# Tuning a minibinder against an Opisthorchis felineus protein

The starting design was a 77-residue minibinder against the MD-2-related lipid-recognition domain-containing protein of Opisthorchis felineus.

Target sequence: MRHFNLFLCGVVFHVWDITKAVDFTDCGTGIGNVHLLDILPCSSEPCIIRRWGTTTFSITFTTATNINAGAVKVGGGFNSKTMAIPLPRSGVCKHLTPPCPVLEGVSYTYSYTGIVPGAIPPGLLNIRWKLLDTTRRSFVCVAFQAKFV

Starting binder: GARRRLYLFYYEPGGETFTPFEYEVPAEDPEVDALMDEYQDALEDAYDAPTLREFRRRARRARRRFRRALRRLLRRQ

Predicted starting complex, target first:
Amino acid sequence: MRHFNLFLCGVVFHVWDITKAVDFTDCGTGIGNVHLLDILPCSSEPCIIRRWGTTTFSITFTTATNINAGAVKVGGGFNSKTMAIPLPRSGVCKHLTPPCPVLEGVSYTYSYTGIVPGAIPPGLLNIRWKLLDTTRRSFVCVAFQAKFV
Amino acid sequence: GARRRLYLFYYEPGGETFTPFEYEVPAEDPEVDALMDEYQDALEDAYDAPTLREFRRRARRARRRFRRALRRLLRRQ
Repeated sequence: MRHFNLFLCGVVFHVWDITKAVDFTDCGTGIGNVHLLDILPCSSEPCIIRRWGTTTFSITFTTATNINAGAVKVGGGFNSKTMAIPLPRSGVCKHLTPPCPVLEGVSYTYSYTGIVPGAIPPGLLNIRWKLLDTTRRSFVCVAFQAKFV
Repeated sequence: GARRRLYLFYYEPGGETFTPFEYEVPAEDPEVDALMDEYQDALEDAYDAPTLREFRRRARRARRRFRRALRRLLRRQ
């Protein structure tokens, strides 16, 4: 009876584990090792991101050295157009678990929840998400595609 | 050389209004990238403003500074 319930819970848990790890390209210099990019909500790739909707972006990583973490920069690209996407109050240490400081070899998750700006044009965009140190050097960079609606 | 268009914008806190602007720049230029970084830093500071009027003042200043610096950079080409 206990084993049967464990198998049923395992099957049910497996159905509810359809959270989506998003495919990404590591655009970093090797200082950061990104293990996971997660976007919520996202049911398929490319993720459909609603403008004026709420979305959570999470990046799980380790670093090869201690980092004095600083700002976050997000850019988007479409053909020959490059955009800077503003993220209010997005600094690394405000959104990091476990908290700063960023120590060599420790696993951290940066997680930002916000309203997606309506100024982003609809369509398929190439997004770059950068975590910077206090000297403005990128220690984490992820690139991925998303469809903005 | 190869060209790209920079699409820069900000949206006002608590509203759906935004102000876009665009520039044509060289496709790969580290100095342009640095100006974009400075603009984004200034805009992040603007989002910390206590009032919408102060946000607008800071956001407009960030745009003016970016435009002037970019114009100086492009003259050397």

All structures and binding changes here were predicted by computation, not observed in experiments.

The binder's first strand paired with the target backbone, R5 and Y7 hydrogen-bonding to target S80, T82 and A84. Binder F9, Y11 and F18 covered a loop patch formed by target P86, P117 and A119. On the binder's first helix, L43 and Y47 also leaned on that P86, while D41 made salt bridges to target K73 and R136, and D48 to target R89.

Each mutant was built from, and compared with, the best design so far, called the reference.

## 1. Y11E

The predicted binding outlook for Y11E was positive. The first-strand tyrosine had rested on target P86 and P117. Glutamate left P86, kept P117, reached target W52 and hydrogen-bonded to the backbone of target G118 and A119. A loop's exposed amides can suit a carboxylate, which probably explained the gain. This mutant became the reference.

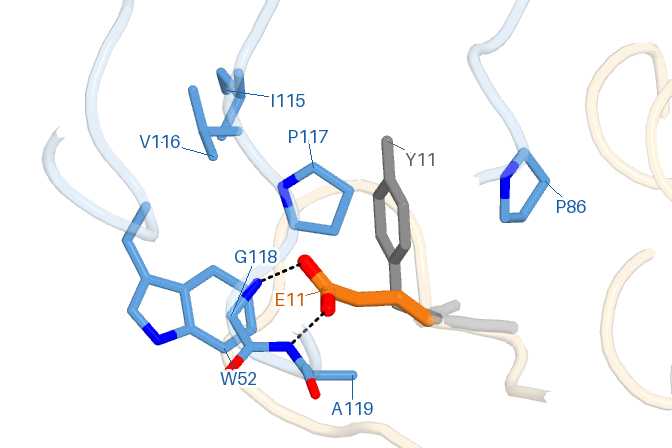
Y11E near target W52, P86 and P117 to A119, with the old side chain gray, the new one orange and target residues blue. These views use one predicted model apiece and draw its polar contacts as dashes; the discussion ignores those that don't recur across predictions.

## 2. F9A

The F9A mutant showed greatly reduced predicted binding and was dropped. The first-strand ring had spanned target P86, P117 and A119, whereas alanine only grazed A119. New helix contacts appeared, but evidently could not make up for the nonpolar bulk removed from between the target's loops.

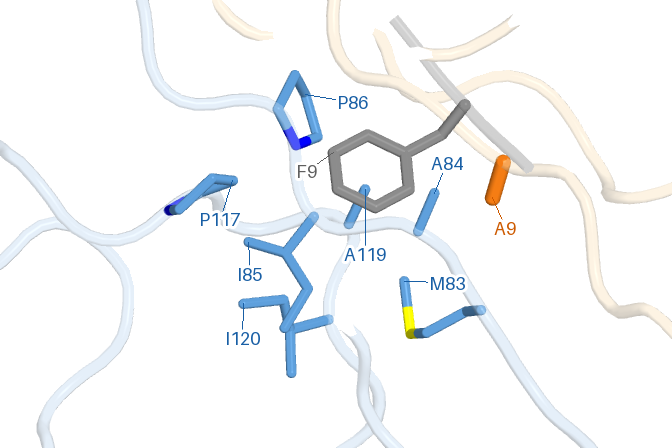
F9A among target P86, P117 and A119.

## 3. T17D+E44Q

With T17D+E44Q, the complex was expected to form less readily. Binder loop position 17 lost its faint contact with target W52. On the first helix, glutamine 44 hydrogen-bonded to the backbone of target V72 and L87, where glutamate had hardly engaged. The added bonds did not explain the decline, and the reference stood.

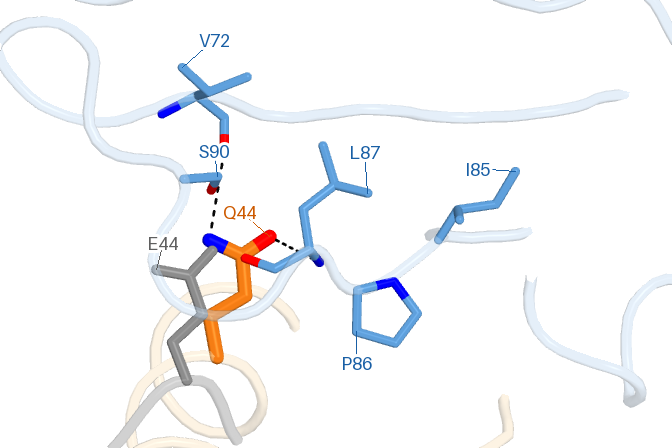
E44Q beside target V72, L87 and S90.

## 4. Y7I+F18L

As far as modelled binding went, Y7I+F18L was strongly detrimental. Binder Y7 had nestled against target F78, M83 and P121 and hydrogen-bonded to the A119 backbone. F18, on the binder's second strand, had covered target W52, G118 and A119. The mutant could not be placed reliably and was discarded; losing either ring might have been responsible.

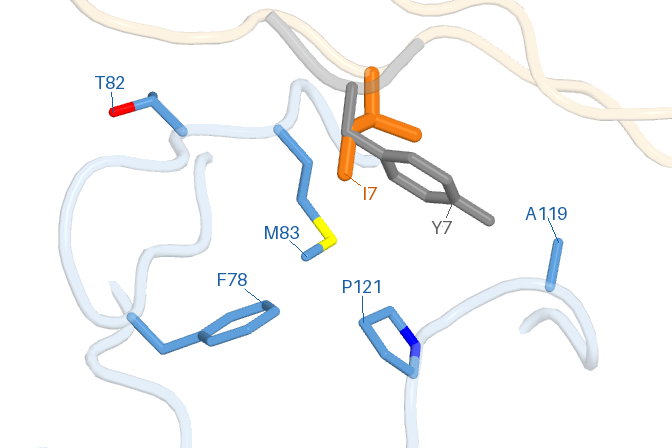
Y7I with target F78, M83, A119 and P121.

## 5. T17D

For T17D alone, the prediction was weaker binding than the reference, which was retained. As in mutant 3, the light touch on target W52 vanished and binder F18 lost target G118. Aspartate may have unsettled the binder loop, and could have accounted for the earlier pair's decline.

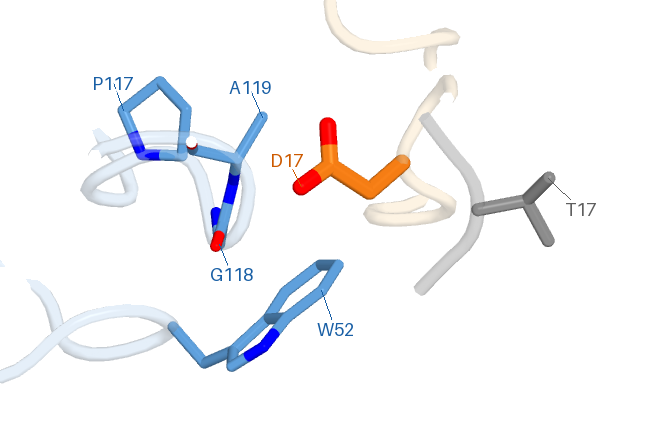
T17D near target W52 and G118.

## 6. Y7N+D37Q

The computed outlook for Y7N+D37Q was strongly negative. No dependable binding arrangement emerged, and neither replacement was kept. D37, on the first helix, had only brushed target K73 and R136, so suspicion fell on asparagine being too small and polar for the tyrosine's nonpolar site, although the replacements were not separated.

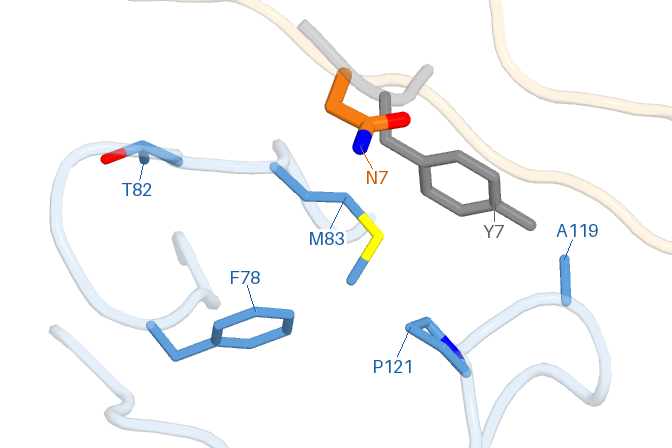
Y7N with target F78, M83 and P121.

## 7. Y7Q+G15L

The Y7Q+G15L mutant showed far poorer modelled binding and was set aside. Its position on the target was uncertain. Binder loop residue G15 had merely skimmed target W52, while Y7 had been well embedded. Another setback on removing that tyrosine suggested it mattered, though a second replacement had accompanied it each time.

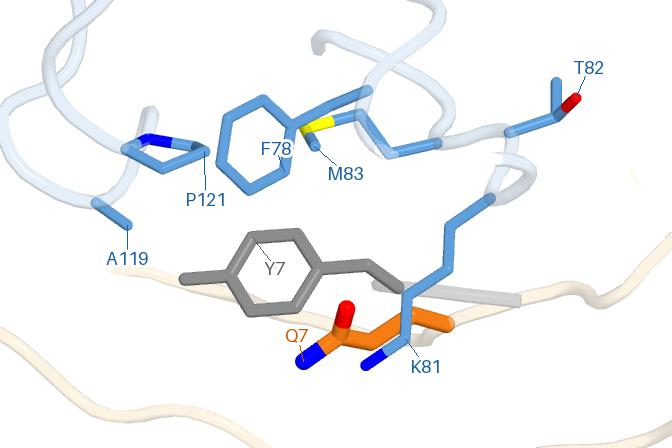
Y7Q with target F78, K81, M83 and P121.

## 8. D48Q

Once the binder carried D48Q, its complex was predicted to form much less readily. The helix aspartate had made a salt bridge with target R89, which neutral glutamine scarcely touched. Binder E16 also lost target W52. The missing charge pair was the likely cause, and D48 stayed.

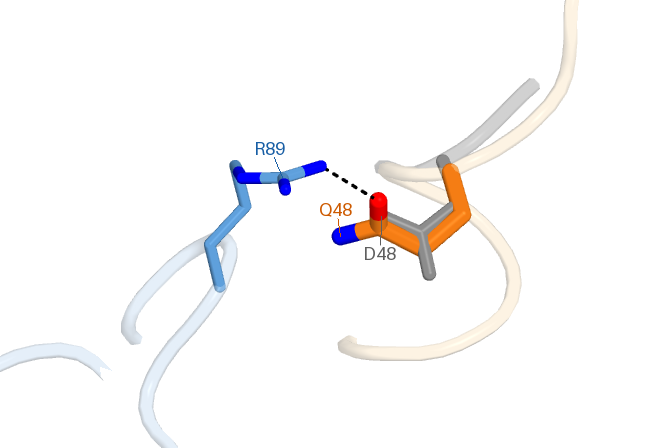
D48Q beside target R89.

## 9. F9T+P26D

For predicted binding, F9T+P26D was highly detrimental. No trustworthy placement was found, and the pair was rejected. Threonine probably could not span target P86 and P117, echoing F9A. Binder P26 had no steady target contact, but replacing it could have disturbed the second strand.

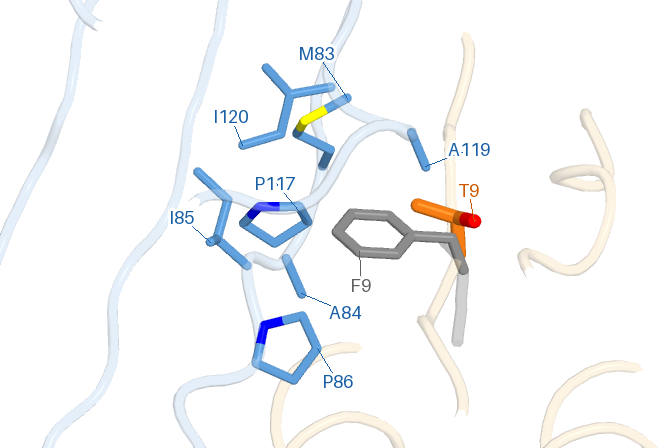
F9T among target P86, P117 and A119.

## 10. G15F+Q40F

The computed verdict on G15F+Q40F was much weaker binding, so the reference held. Binder position 15 still only grazed target W52. On the first helix, phenylalanine 40 kept target A84 but exchanged K73 for P86. A rigid ring may have fitted poorly beside these target strands, or the binder loop may have needed glycine's flexibility.

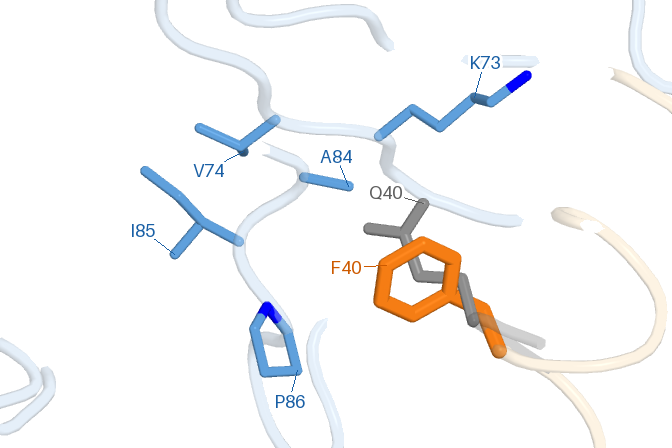
Q40F with target K73, A84 and P86.

## 11. L43I+E44Q

The modelled binding outlook for L43I+E44Q was favorable. Isoleucine, like leucine, sat against target P86. Glutamine 44 joined it there and again hydrogen-bonded to the backbone of target V72 and L87, while binder Q40 gained a bond to the target V74 backbone. The helix seemed better seated, though neither replacement could be credited alone. The pair entered the reference alongside Y11E.

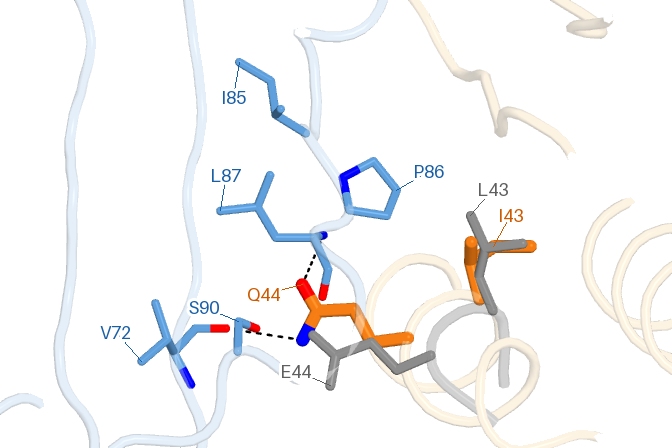
L43I+E44Q near target V72, P86 and L87.

## 12. Y47R

After Y47R, the complex was expected to form far less readily. The helix tyrosine had lain against target P88, and the mutant had no reliable placement. Aromatic faces pack well on proline rings, and a flexible, positive arginine may also have been unwelcome near target R89. Tyrosine was retained.

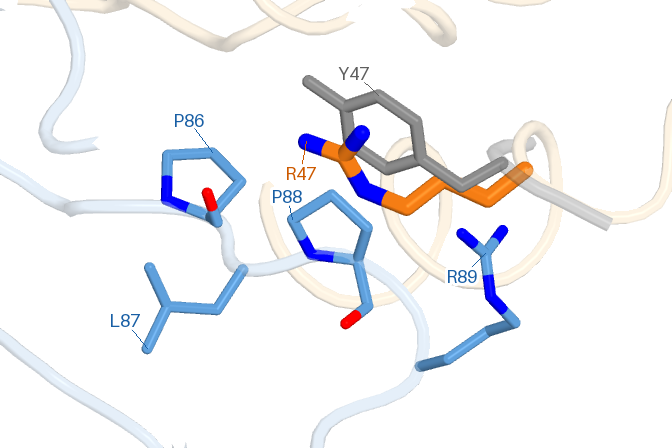
Y47R laid onto the earlier design's pose, near target P88 and R89.

## 13. E16I+I43L

The E16I+I43L mutant showed sharply reduced predicted binding and was not kept. In this comparison, binder loop position 16 had no persistent target contact before or after, and position 43 touched target P86 either way. The contacts did not explain the loss.

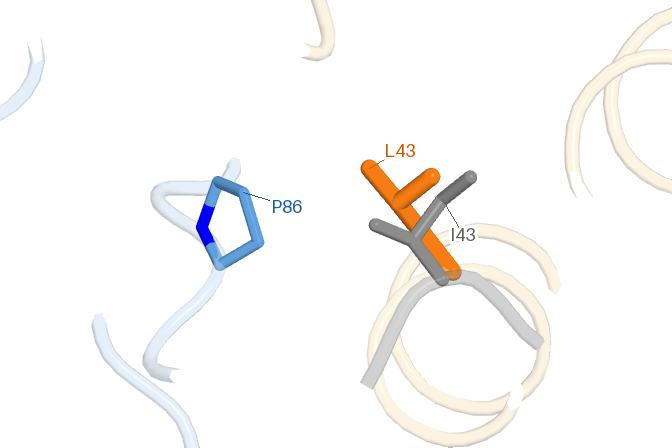
I43L against target P86.

## 14. Q44V+E54A

As far as computed binding went, Q44V+E54A was beneficial. Valine gave up glutamine's hydrogen bonds to target V72 and L87 but stayed on P86, which binder Q40 now also reached. Position 54, on the binder's second helix, had no lasting target contact in either form. Compact nonpolar packing may have sufficed at 44, or removing a negative charge at 54 may have helped indirectly. Both replacements joined the reference.

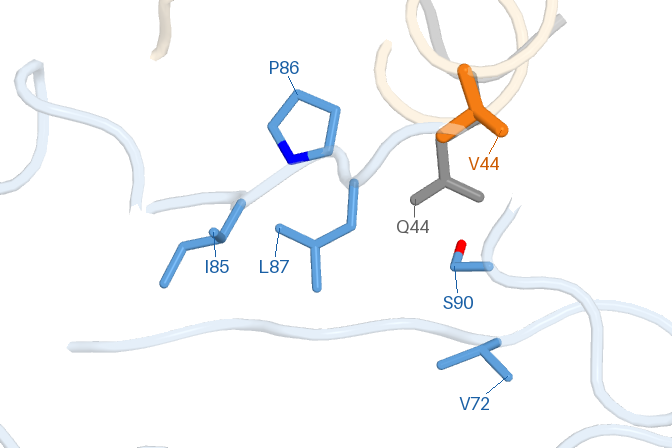
Q44V near target V72, P86 and L87.

## 15. F18V+Y47Q

For F18V+Y47Q, the prediction was greatly weakened binding, and the reference was unchanged. Valine 18 lost target W52 and G118 and hardly reached A119. Glutamine 47 left target P88, only skimming its neighbors. Ring packing had disappeared at separate sites, and either loss could have been costly.

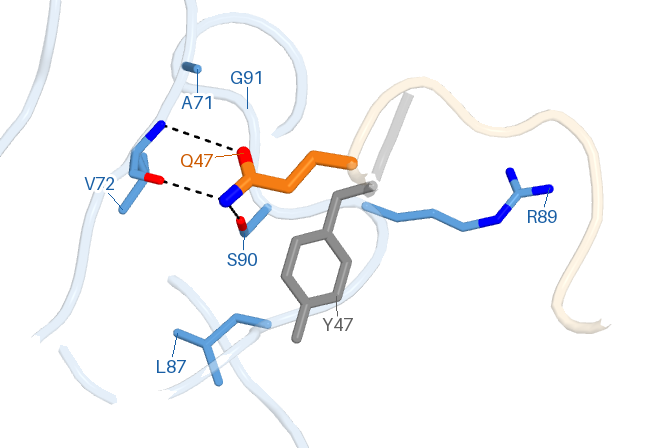
Y47Q near target L87, R89 and S90, with the old binder laid onto the new pose.

## 16. R3Y+E11M

The predicted outlook for R3Y+E11M was very unfavorable, and it was discarded. Position 3, on the first strand, remained marginal at target S80. Methionine 11 touched target I115 and P117 but lost W52 and the hydrogen bonds to G118 and A119. This supported the reading of Y11E, although R3Y may have contributed.

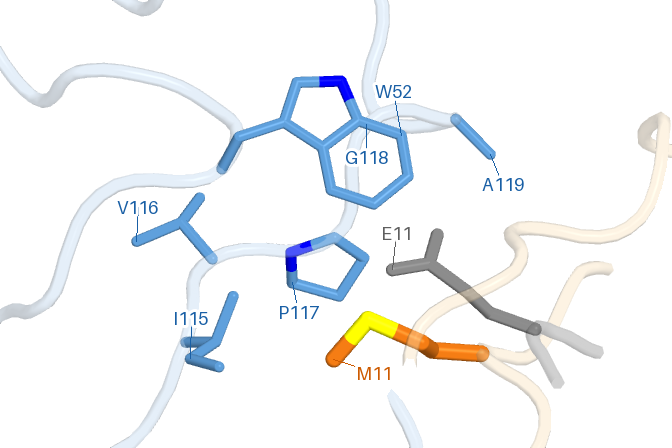
E11M with target W52 and I115 to A119.

## The final design and what the target wants

The best design was mutant 14, carrying Y11E+L43I+E44V+E54A relative to the start. It had a confidently modelled interface and was predicted to bind far better than the starting binder.

Final binder: GARRRLYLFYEEPGGETFTPFEYEVPAEDPEVDALMDEYQDAIVDAYDAPTLRAFRRRARRARRRFRRALRRLLRRQ

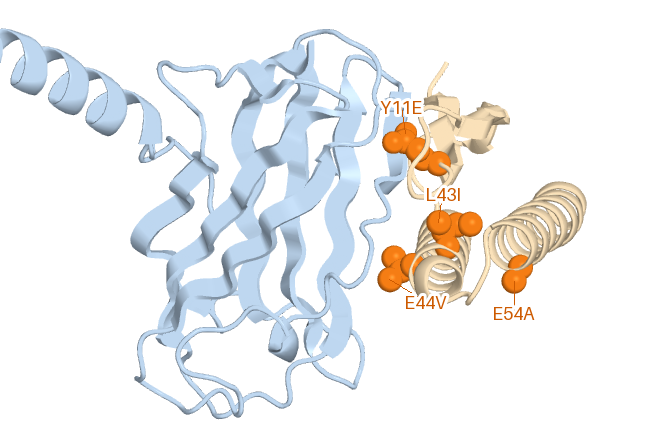
The final complex, with the target pale blue, the binder pale orange and side chains differing from the start as orange spheres.

The predictions favored a binder strand paired with the target backbone at S80 and T82, presenting tyrosine at 7 to target M83 and P121 and phenylalanine at 9 between target P86 and P117. At 11 they favored glutamate, hydrogen-bonded to the backbone of target G118 and A119, with the ring of binder F18 alongside.

On the helix, they favored glutamine at 40, the branched nonpolar I43 and V44 against target P86, and tyrosine at 47 against target P88. Aspartate at 48 was preferred to glutamine, although its salt bridge to target R89 was not among the final contacts. Evidence for binder positions 7, 18, 40, 43 and 44 came only from paired replacements and was less certain.

The changes to avoid, by these predictions, were trading the rings at 7, 9, 18 or 47 for smaller or polar side chains, removing the carboxylate at 11 or 48, and placing aspartate at 17.